# Minibinder design against the Crenobacter Rho-binding antiterminator

Target sequence: MAGENMARPLCCKNPVFQESTMSSTYRPVACDYYSELELTCLSRKRCAIHYHDDAGREFETLARITDLVTRDAQEFAVLDDGGEIRLDRLISVDGKRRADYGEE

Starting minibinder: SIEAAIEELERAIKSGAPAKELYQIIKDILDAGYSSEELKEYLRRVARDPNAKKEEKRIAKLAIRLLELLESQ

Computed backbone of the complex, before any changes:
């Protein structure tokens, strides 16, 4: 949402649980990791994004994160190629590994 | 003035402004010709202040990263 002052709608300390037959339950990523994604989005940097699917298969793409969106109690990175990655599927972005973050 | 610019940045930090808002505030300050080093000094003081709220310290650290991003462009 261009030009809007958007606070993050989900709280990492009070996760919303959602059951789904098509996807795993989403828990919000750590606040400090979300901030890294915001920085990456604002930088417009084309960077390596390493992620996995529900089956644990790993993928890598070279893309810009153009937006971070919240939908159905889930958070997604929107890529410049039109794809979306749910944030909990991220392994690393621009070398920043999600597992290394955890500020509550 | 640099003092007015810092006051605007302080209000944004205390209100919990999102990264987009912080980015624009810092960009406007730098575009006006004010010193990035004065901004960093202020932000470091907030980040290191034991009496500041945890969220304010996190936002100050984020603001330093945004300033460095803008310097690299």
């Amino acid at each position: 949402m261009a030009g809007e002052n958007m606070a993050r709608p989900l709280c990492c300390k009070n996760p919303v649980f959602q059951e789904s037959t098509m996807s795993s339950t989403y828990r919000p990523v750590a606040c400090d990791y979300y901030s890294e994604l915001e920085l990456t989005c604002l930088s417009r940097k084309r960077c390596a994004i390493h992620y996995h699917d529900d089956a644990g298969r790993e993928f890598e793409t070279l893309a810009r994160i153009t937006d971070l969106v919240t939908r159905d109690a889930q958070e997604f990175a929107v890529l410049d190629d039109g794809g979306e990655i749910r944030l909990d599927r991220l392994i690393s972005v621009d070398g920043k590994r999600r597992a290394d973050y955890g500020e509550e | 003035s640099i003092e007015a610019a810092i006051e605007e940045l302080e209000r944004a930090i205390k209100s919990g402004a999102p990264a987009k808002e912080l980015y624009q505030i810092i960009k406007d300050i730098l575009d006006a010709g004010y010193s990035s080093e004065e901004l960093k000094e202020y932000l470091r003081r907030v980040a290191r202040d034991p009496n500041a709220k945890k969220e304010e310290k996190r936002i100050a650290k984020l603001a330093i990263r945004l300033l460095e991003l803008l310097e690299s462009q």

All structures here are computed, and every gain, loss or retention of binding is a prediction rather than a measurement.

## 1. L66Q

L66Q ranks far worse than the starting design, which is the first baseline. Leu66, in binder helix 4, rests against target Leu39, whereas the mutant has no reliable docked pose. A polar amide is probably a poor partner for that hydrophobic side chain.

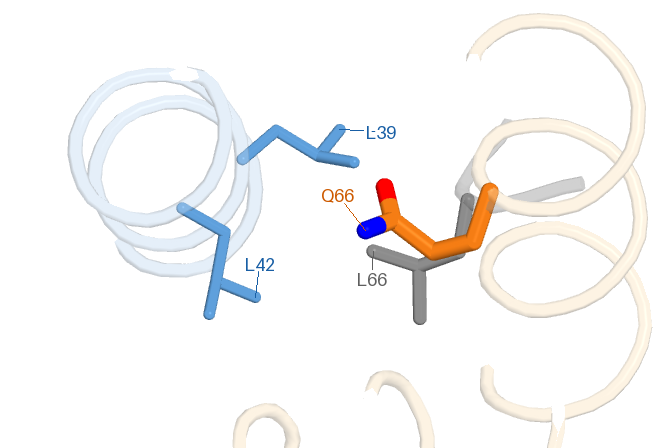
L66Q laid onto the earlier pose near target Leu39 and Leu42, with the old side chain gray, the new one orange and target residues blue. These views use one predicted model apiece and draw its polar contacts as dashes; only those that persist from model to model count as bonds in the text.

## 2. R65A/L66Y

Predicted binding is much weaker for R65A/L66Y. In helix 4, Arg65 forms a salt bridge with target Glu36, and both replaced residues contact target Leu39. Alanine gives up the charge while tyrosine adds bulk. The mutant cannot be placed with confidence, and either substitution could be responsible.

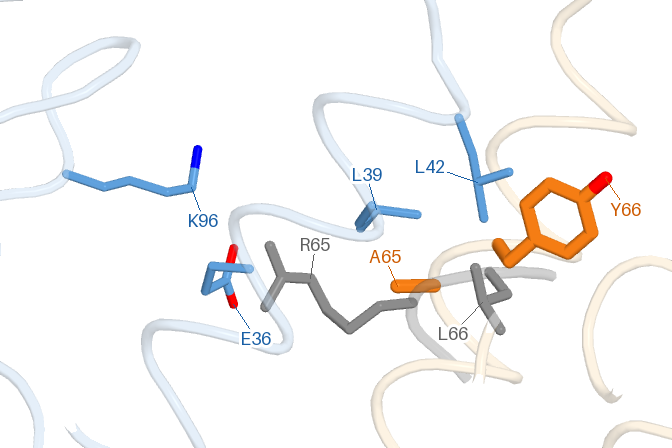
R65A/L66Y with target Glu36, Leu39, Leu42 and Lys96.

## 3. P18M/L66F

The calculation strongly disfavors P18M/L66F. Pro18, in a binder loop, lies against target Asn5 and Ala7, and Leu66 against target Leu39. No dependable pose emerges. Methionine may loosen the loop, or phenylalanine may be too large despite being hydrophobic.

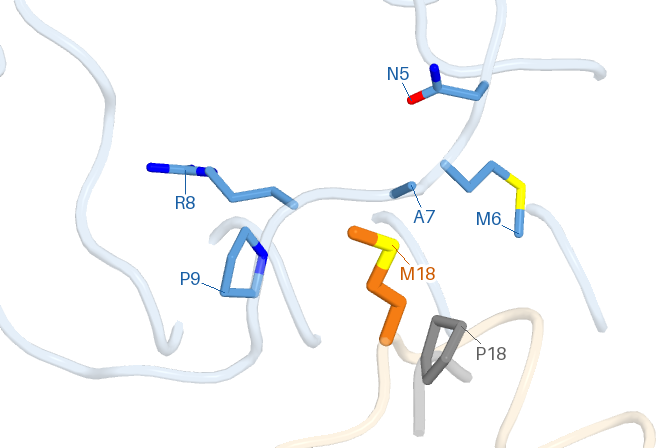
P18M beside target residues Asn5 through Pro9.

## 4. A19P/Y23I

A19P/Y23I is predicted to be very harmful. Both positions are in binder helix 2, where Ala19 meets target Glu38 and Tyr23 covers target Leu42. Proline removes a backbone NH and isoleucine removes an aromatic face, but the mutant's pose is too uncertain to show which matters.

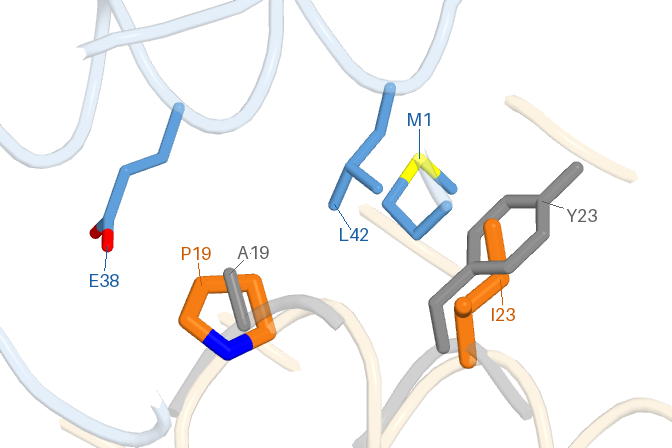
A19P/Y23I with target Glu38 and Leu42.

## 5. R65M

R65M ranks far below the baseline. Methionine keeps the contact with target Leu39 but loses the salt bridge to target Glu36. The pose shifts, and binder Leu69 leaves target Leu42. Arg65 sits near the like charge of target Lys96, yet its salt bridge apparently outweighs any repulsion.

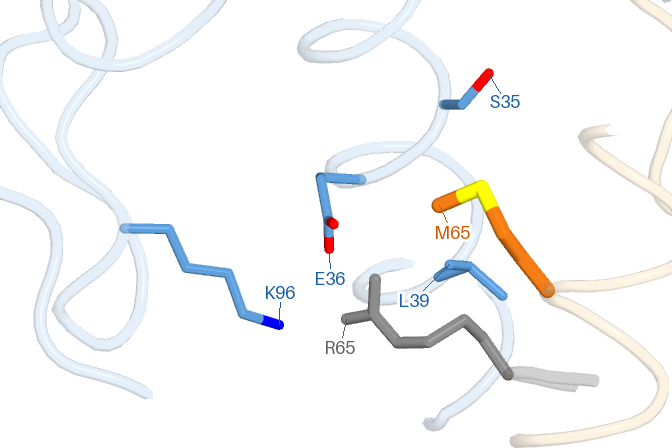
R65M with target Ser35, Glu36, Leu39 and Lys96.

## 6. L66I

With L66I, predicted binding is stronger. Where Leu66 contacted target Leu39, Ile66 sits against target Leu42. Isoleucine keeps the size and hydrophobicity of leucine but branches closer to the backbone, a shape that seems to suit this patch better. The mutant becomes the baseline.

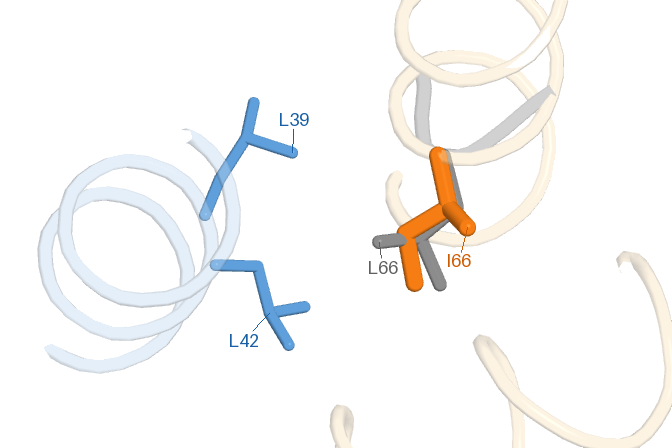
L66I with target Leu39 and Leu42.

## 7. K20L/I66W

K20L/I66W ranks far worse. In the baseline, Lys20 of binder helix 2 makes a salt bridge with Asp67 on a target strand, and Ile66 contacts target Leu42. The mutant has no trustworthy pose, which could reflect the missing charge, crowding by tryptophan, or both.

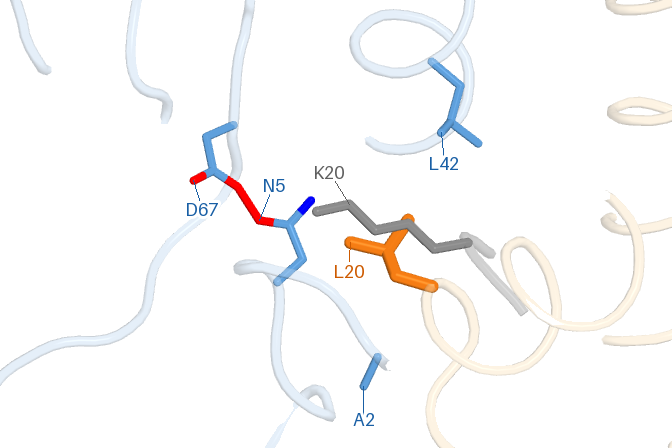
K20L with target Asn5, Leu42 and Asp67.

## 8. A19E/E21F

The calculation heavily disfavors A19E/E21F, both in helix 2. Ala19 nestles against target Glu38 and hydrogen-bonds to it through the backbone, while Glu21 only grazes target Asn5. The mutant's placement is uncertain. A glutamate beside Glu38 may be repelled, although the phenylalanine could also contribute.

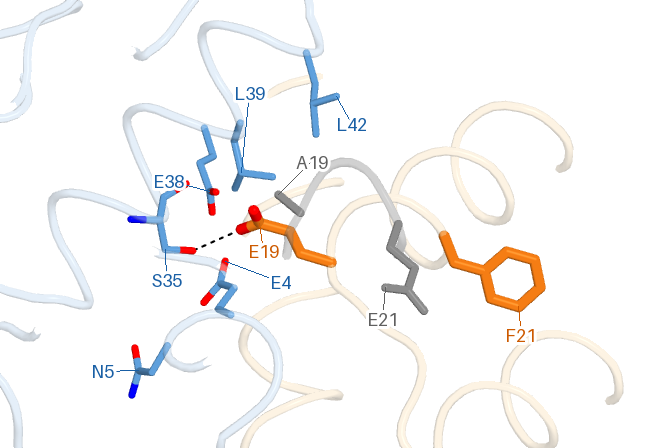
A19E/E21F with target Asn5, Ser35 and Glu38.

## 9. P18I

P18I is predicted to be harmful. In this baseline Pro18 only brushes target Met6 and Glu38, and isoleucine is similarly loose against target Ala7, Arg8 and Glu38. These faint contacts do not explain the result. Proline may help by stiffening the loop before helix 2.

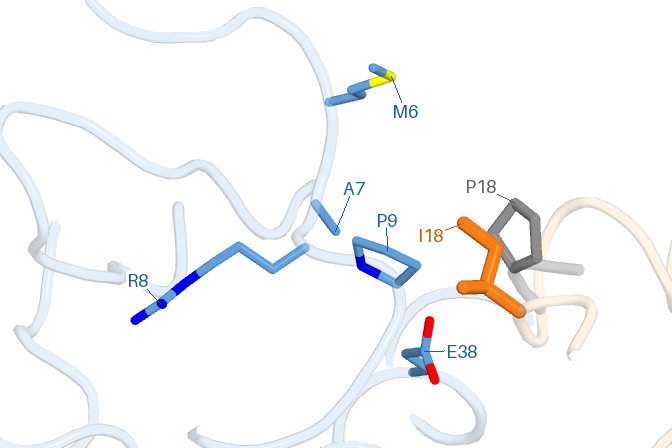
P18I with target Met6, Ala7, Arg8 and Glu38.

## 10. P18R/R58K

Predicted binding is far weaker with P18R/R58K. Arg18 gains a salt bridge to target Glu38, but in helix 4, Lys58 loses arginine's hydrogen bond to target Ser35 and only skims target Glu104. Binder Lys20 and Ile66 also part from target Asp67 and Leu42, respectively. The new charge pair evidently does not offset these losses.

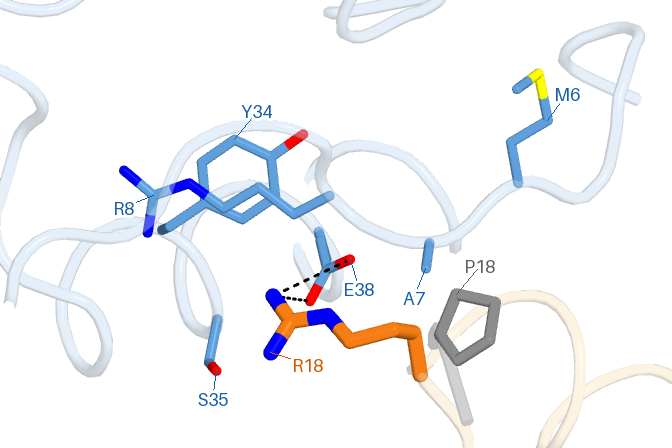
P18R with target Met6, Ala7, Ser35 and Glu38.

## 11. R65Y

R65Y ranks much worse than the baseline. Arginine both pairs with target Glu36 and leans on target Leu39. Tyrosine offers a nonpolar surface but no positive charge, which may be why the mutant finds no convincing pose.

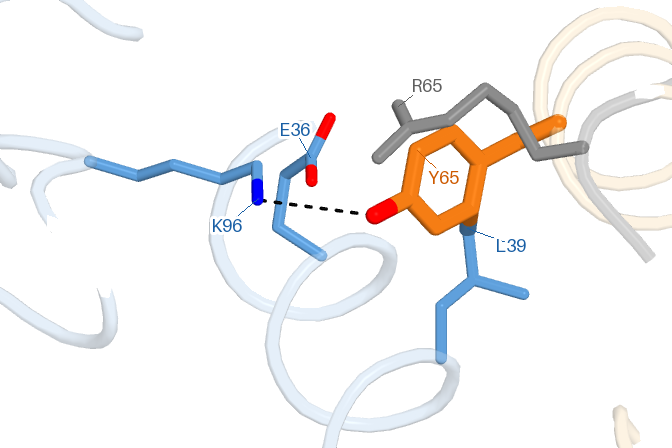
R65Y with target Glu36, Leu39 and Lys96.

## 12. K20L/R58E

K20L/R58E is predicted to be very harmful. Leu20 trades the salt bridge with target Asp67 for a glancing contact with target Leu42. Glu58 loses the hydrogen bond to target Ser35 and finds no lasting partner. Both substitutions remove positive charge opposite an acidic surface, a plausible shared cause.

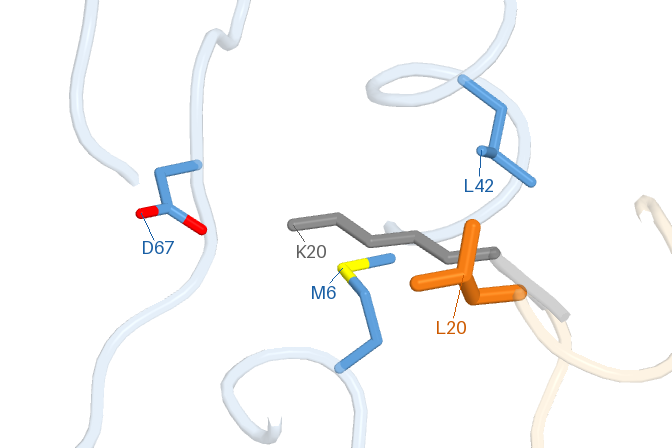
K20L with target Met6, Leu42 and Asp67.

## 13. R58K/L69Q

The calculation strongly disfavors R58K/L69Q. In helix 4, Arg58 hydrogen-bonds to target Ser35, and Leu69 lies across target Leu42 and Ser43. The mutant cannot be docked reliably. Lysine has fewer hydrogen-bonding options and glutamine is more polar than leucine, so either may be costly.

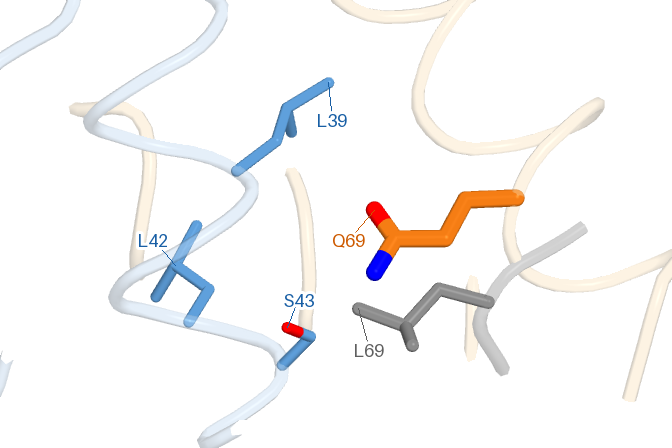
L69Q with target Leu39, Leu42 and Ser43.

## 14. R65I

Predicted binding is much weaker for R65I, and its pose is unresolved. Isoleucine might suit target Leu39, but it is short and uncharged and cannot replace arginine's salt bridge to target Glu36.

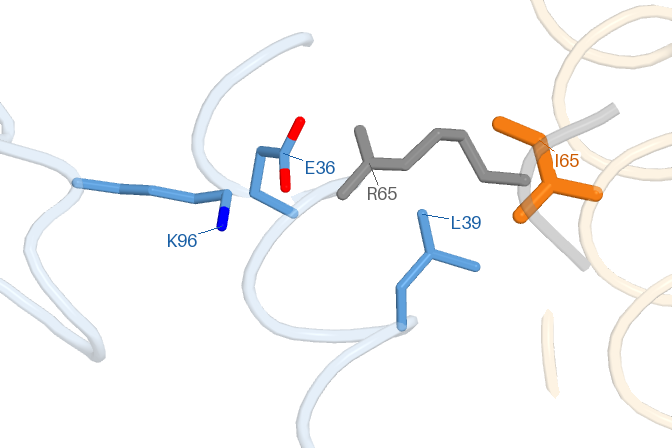
R65I with target Glu36, Leu39 and Lys96.

## 15. E21R/R65L

E21R/R65L ranks far worse. Arg21 stays peripheral, like the glutamate before it, brushing target Glu4 and Asn5. Leu65 keeps the contact with target Leu39 but not the bridge to target Glu36, and binder Lys20 separates from target Asp67. The single substitutions at position 65 suggest that Leu65 contributes to the drop.

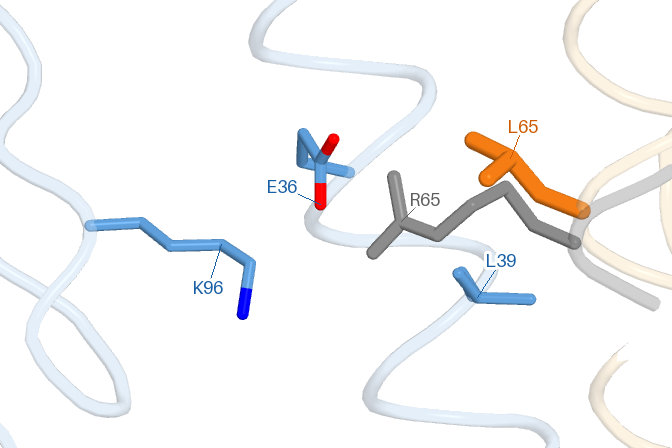
R65L with target Glu36, Leu39 and Lys96.

## 16. A19Q

A19Q is strongly disfavored by the calculation. Alanine contacted only target Glu38, whereas glutamine hydrogen-bonds to target Ser35 and Glu38 and reaches Leu39. The pose shifts, bringing binder Ile66 and Leu69 onto target Leu39. However, binder Lys20 loses target Asp67, and binder Arg58 and Leu62 both lose target Ser35. The larger side chain appears to make its contacts at its neighbors' expense.

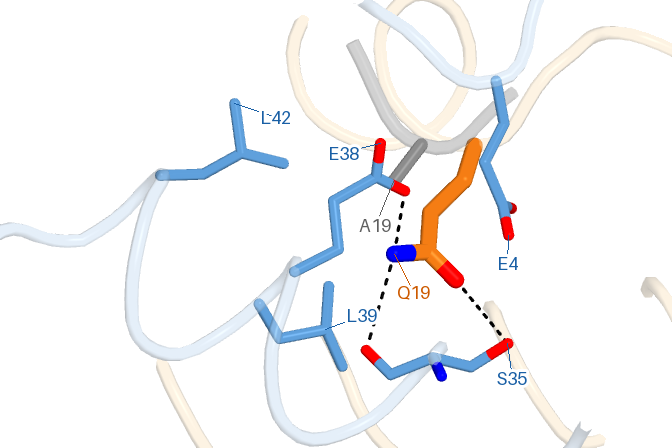
A19Q with target Ser35, Glu38, Leu39 and Leu42.

## 17. K27E/I59K

K27E/I59K ranks better. Neither position 27 in helix 2 nor position 59 in helix 4 holds a persistent target contact, before or after. Binder Arg58, however, exchanges its hydrogen bond with target Ser35 for a salt bridge with target Asp32. The effect is probably indirect and cannot be assigned to one substitution. Both join L66I in the baseline.

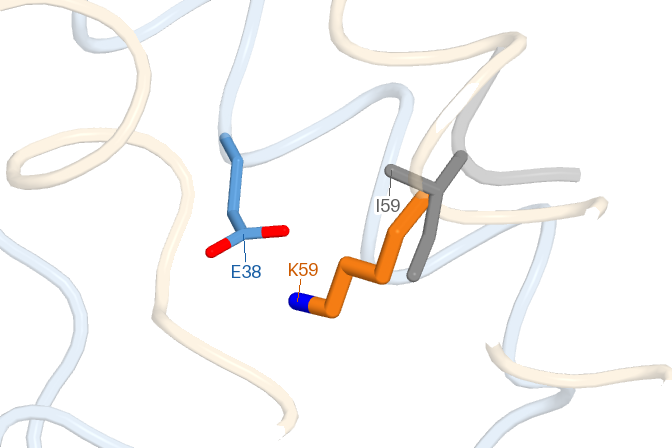
I59K with target Glu38.

## 18. K54W/R65K

Predicted binding is weaker with K54W/R65K. In helix 4, Lys54 contacted target Glu104, and tryptophan extends this to target Lys13, Cys31 and Glu103. Lys65 keeps arginine's links to target Glu36 and Leu39. The pose nevertheless shifts: binder Pro18 leaves target Met6, and binder Arg58 returns from target Asp32 to Ser35. Either substitution could drive the rearrangement.

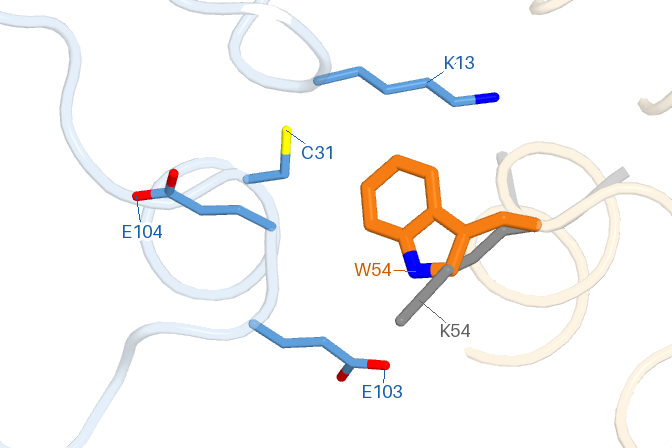
K54W with target Lys13, Cys31, Glu103 and Glu104.

## 19. P18Y/R58H

P18Y/R58H ranks far below the baseline. Pro18 rested on target Met6 and Ala7, while tyrosine moves to target Arg8 and Pro9. Arg58 contacted target Cys31 and paired with Asp32. The shorter, mostly neutral histidine touches Asp32 without a salt bridge and hydrogen-bonds to target Ser35.

In the shifted pose, binder Glu21 gains a salt bridge to target Arg8. But binder Ala19 loses its backbone bond to target Glu38, and binder Lys20 and Ile66 lose target Asp67 and Leu42, which probably costs more.

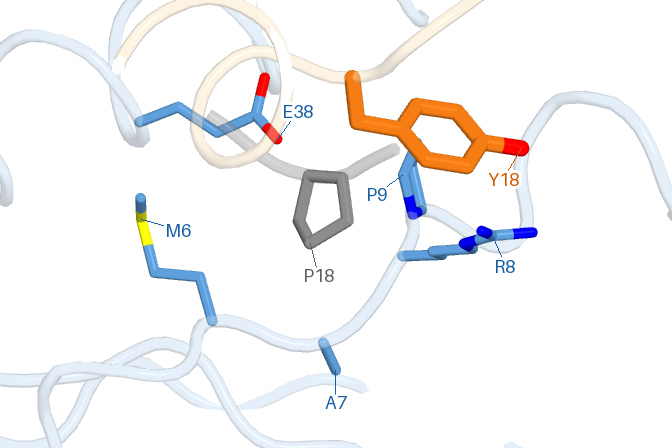
P18Y with target Met6, Ala7, Arg8 and Pro9.

## The resulting design

The best design is K27E/I59K/L66I, which ranks far better than the start and has a confidently predicted interface.

Final sequence: SIEAAIEELERAIKSGAPAKELYQIIEDILDAGYSSEELKEYLRRVARDPNAKKEEKRKAKLAIRILELLESQ

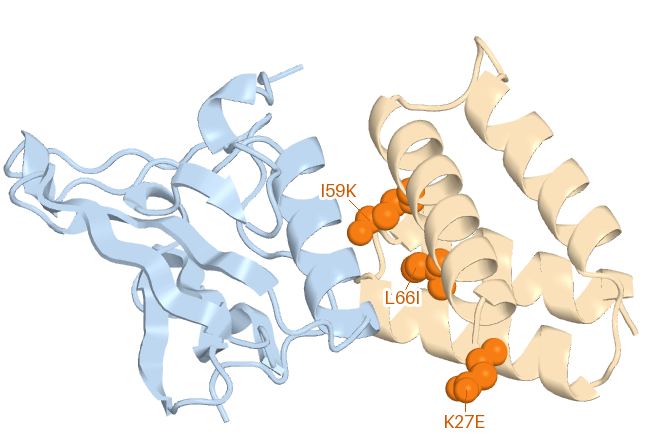
The final complex, with the target pale blue, the binder pale orange and the side chains that differ from the start as orange spheres.

## What the target wants from a binder

The predictions favor aliphatic side chains over the target's helical patch at Leu39 and Leu42. Binder Leu62 covers Ser35 and Leu39, Ile66 meets Leu42, and Leu69 spans Leu42 and Ser43, with binder Tyr23 also on Leu42. At position 66, isoleucine ranks above leucine and glutamine far below. Aromatics there fare badly, though only tested alongside other substitutions.

Around this patch, the calculation favors positive charges facing the target's acids: Arg65 with Glu36, Arg58 with Asp32 and Lys20 with Asp67, while binder Lys54 rests against Glu104. The evidence is clearest at position 65, where every uncharged single substitution ranks far worse. Positions 20 and 58 were changed only in double mutants.

Near target Glu38, the predictions favor a small Ala19 with its backbone free to hydrogen-bond, preceded by Pro18 against target Met6 and Ala7. Glu27 and Lys59 are favored as a pair, without steady target contacts of their own. The changes to avoid, by these predictions, are lost salt bridges, polar residues on the leucine patch, and larger side chains that add local contacts while displacing the rest of the interface.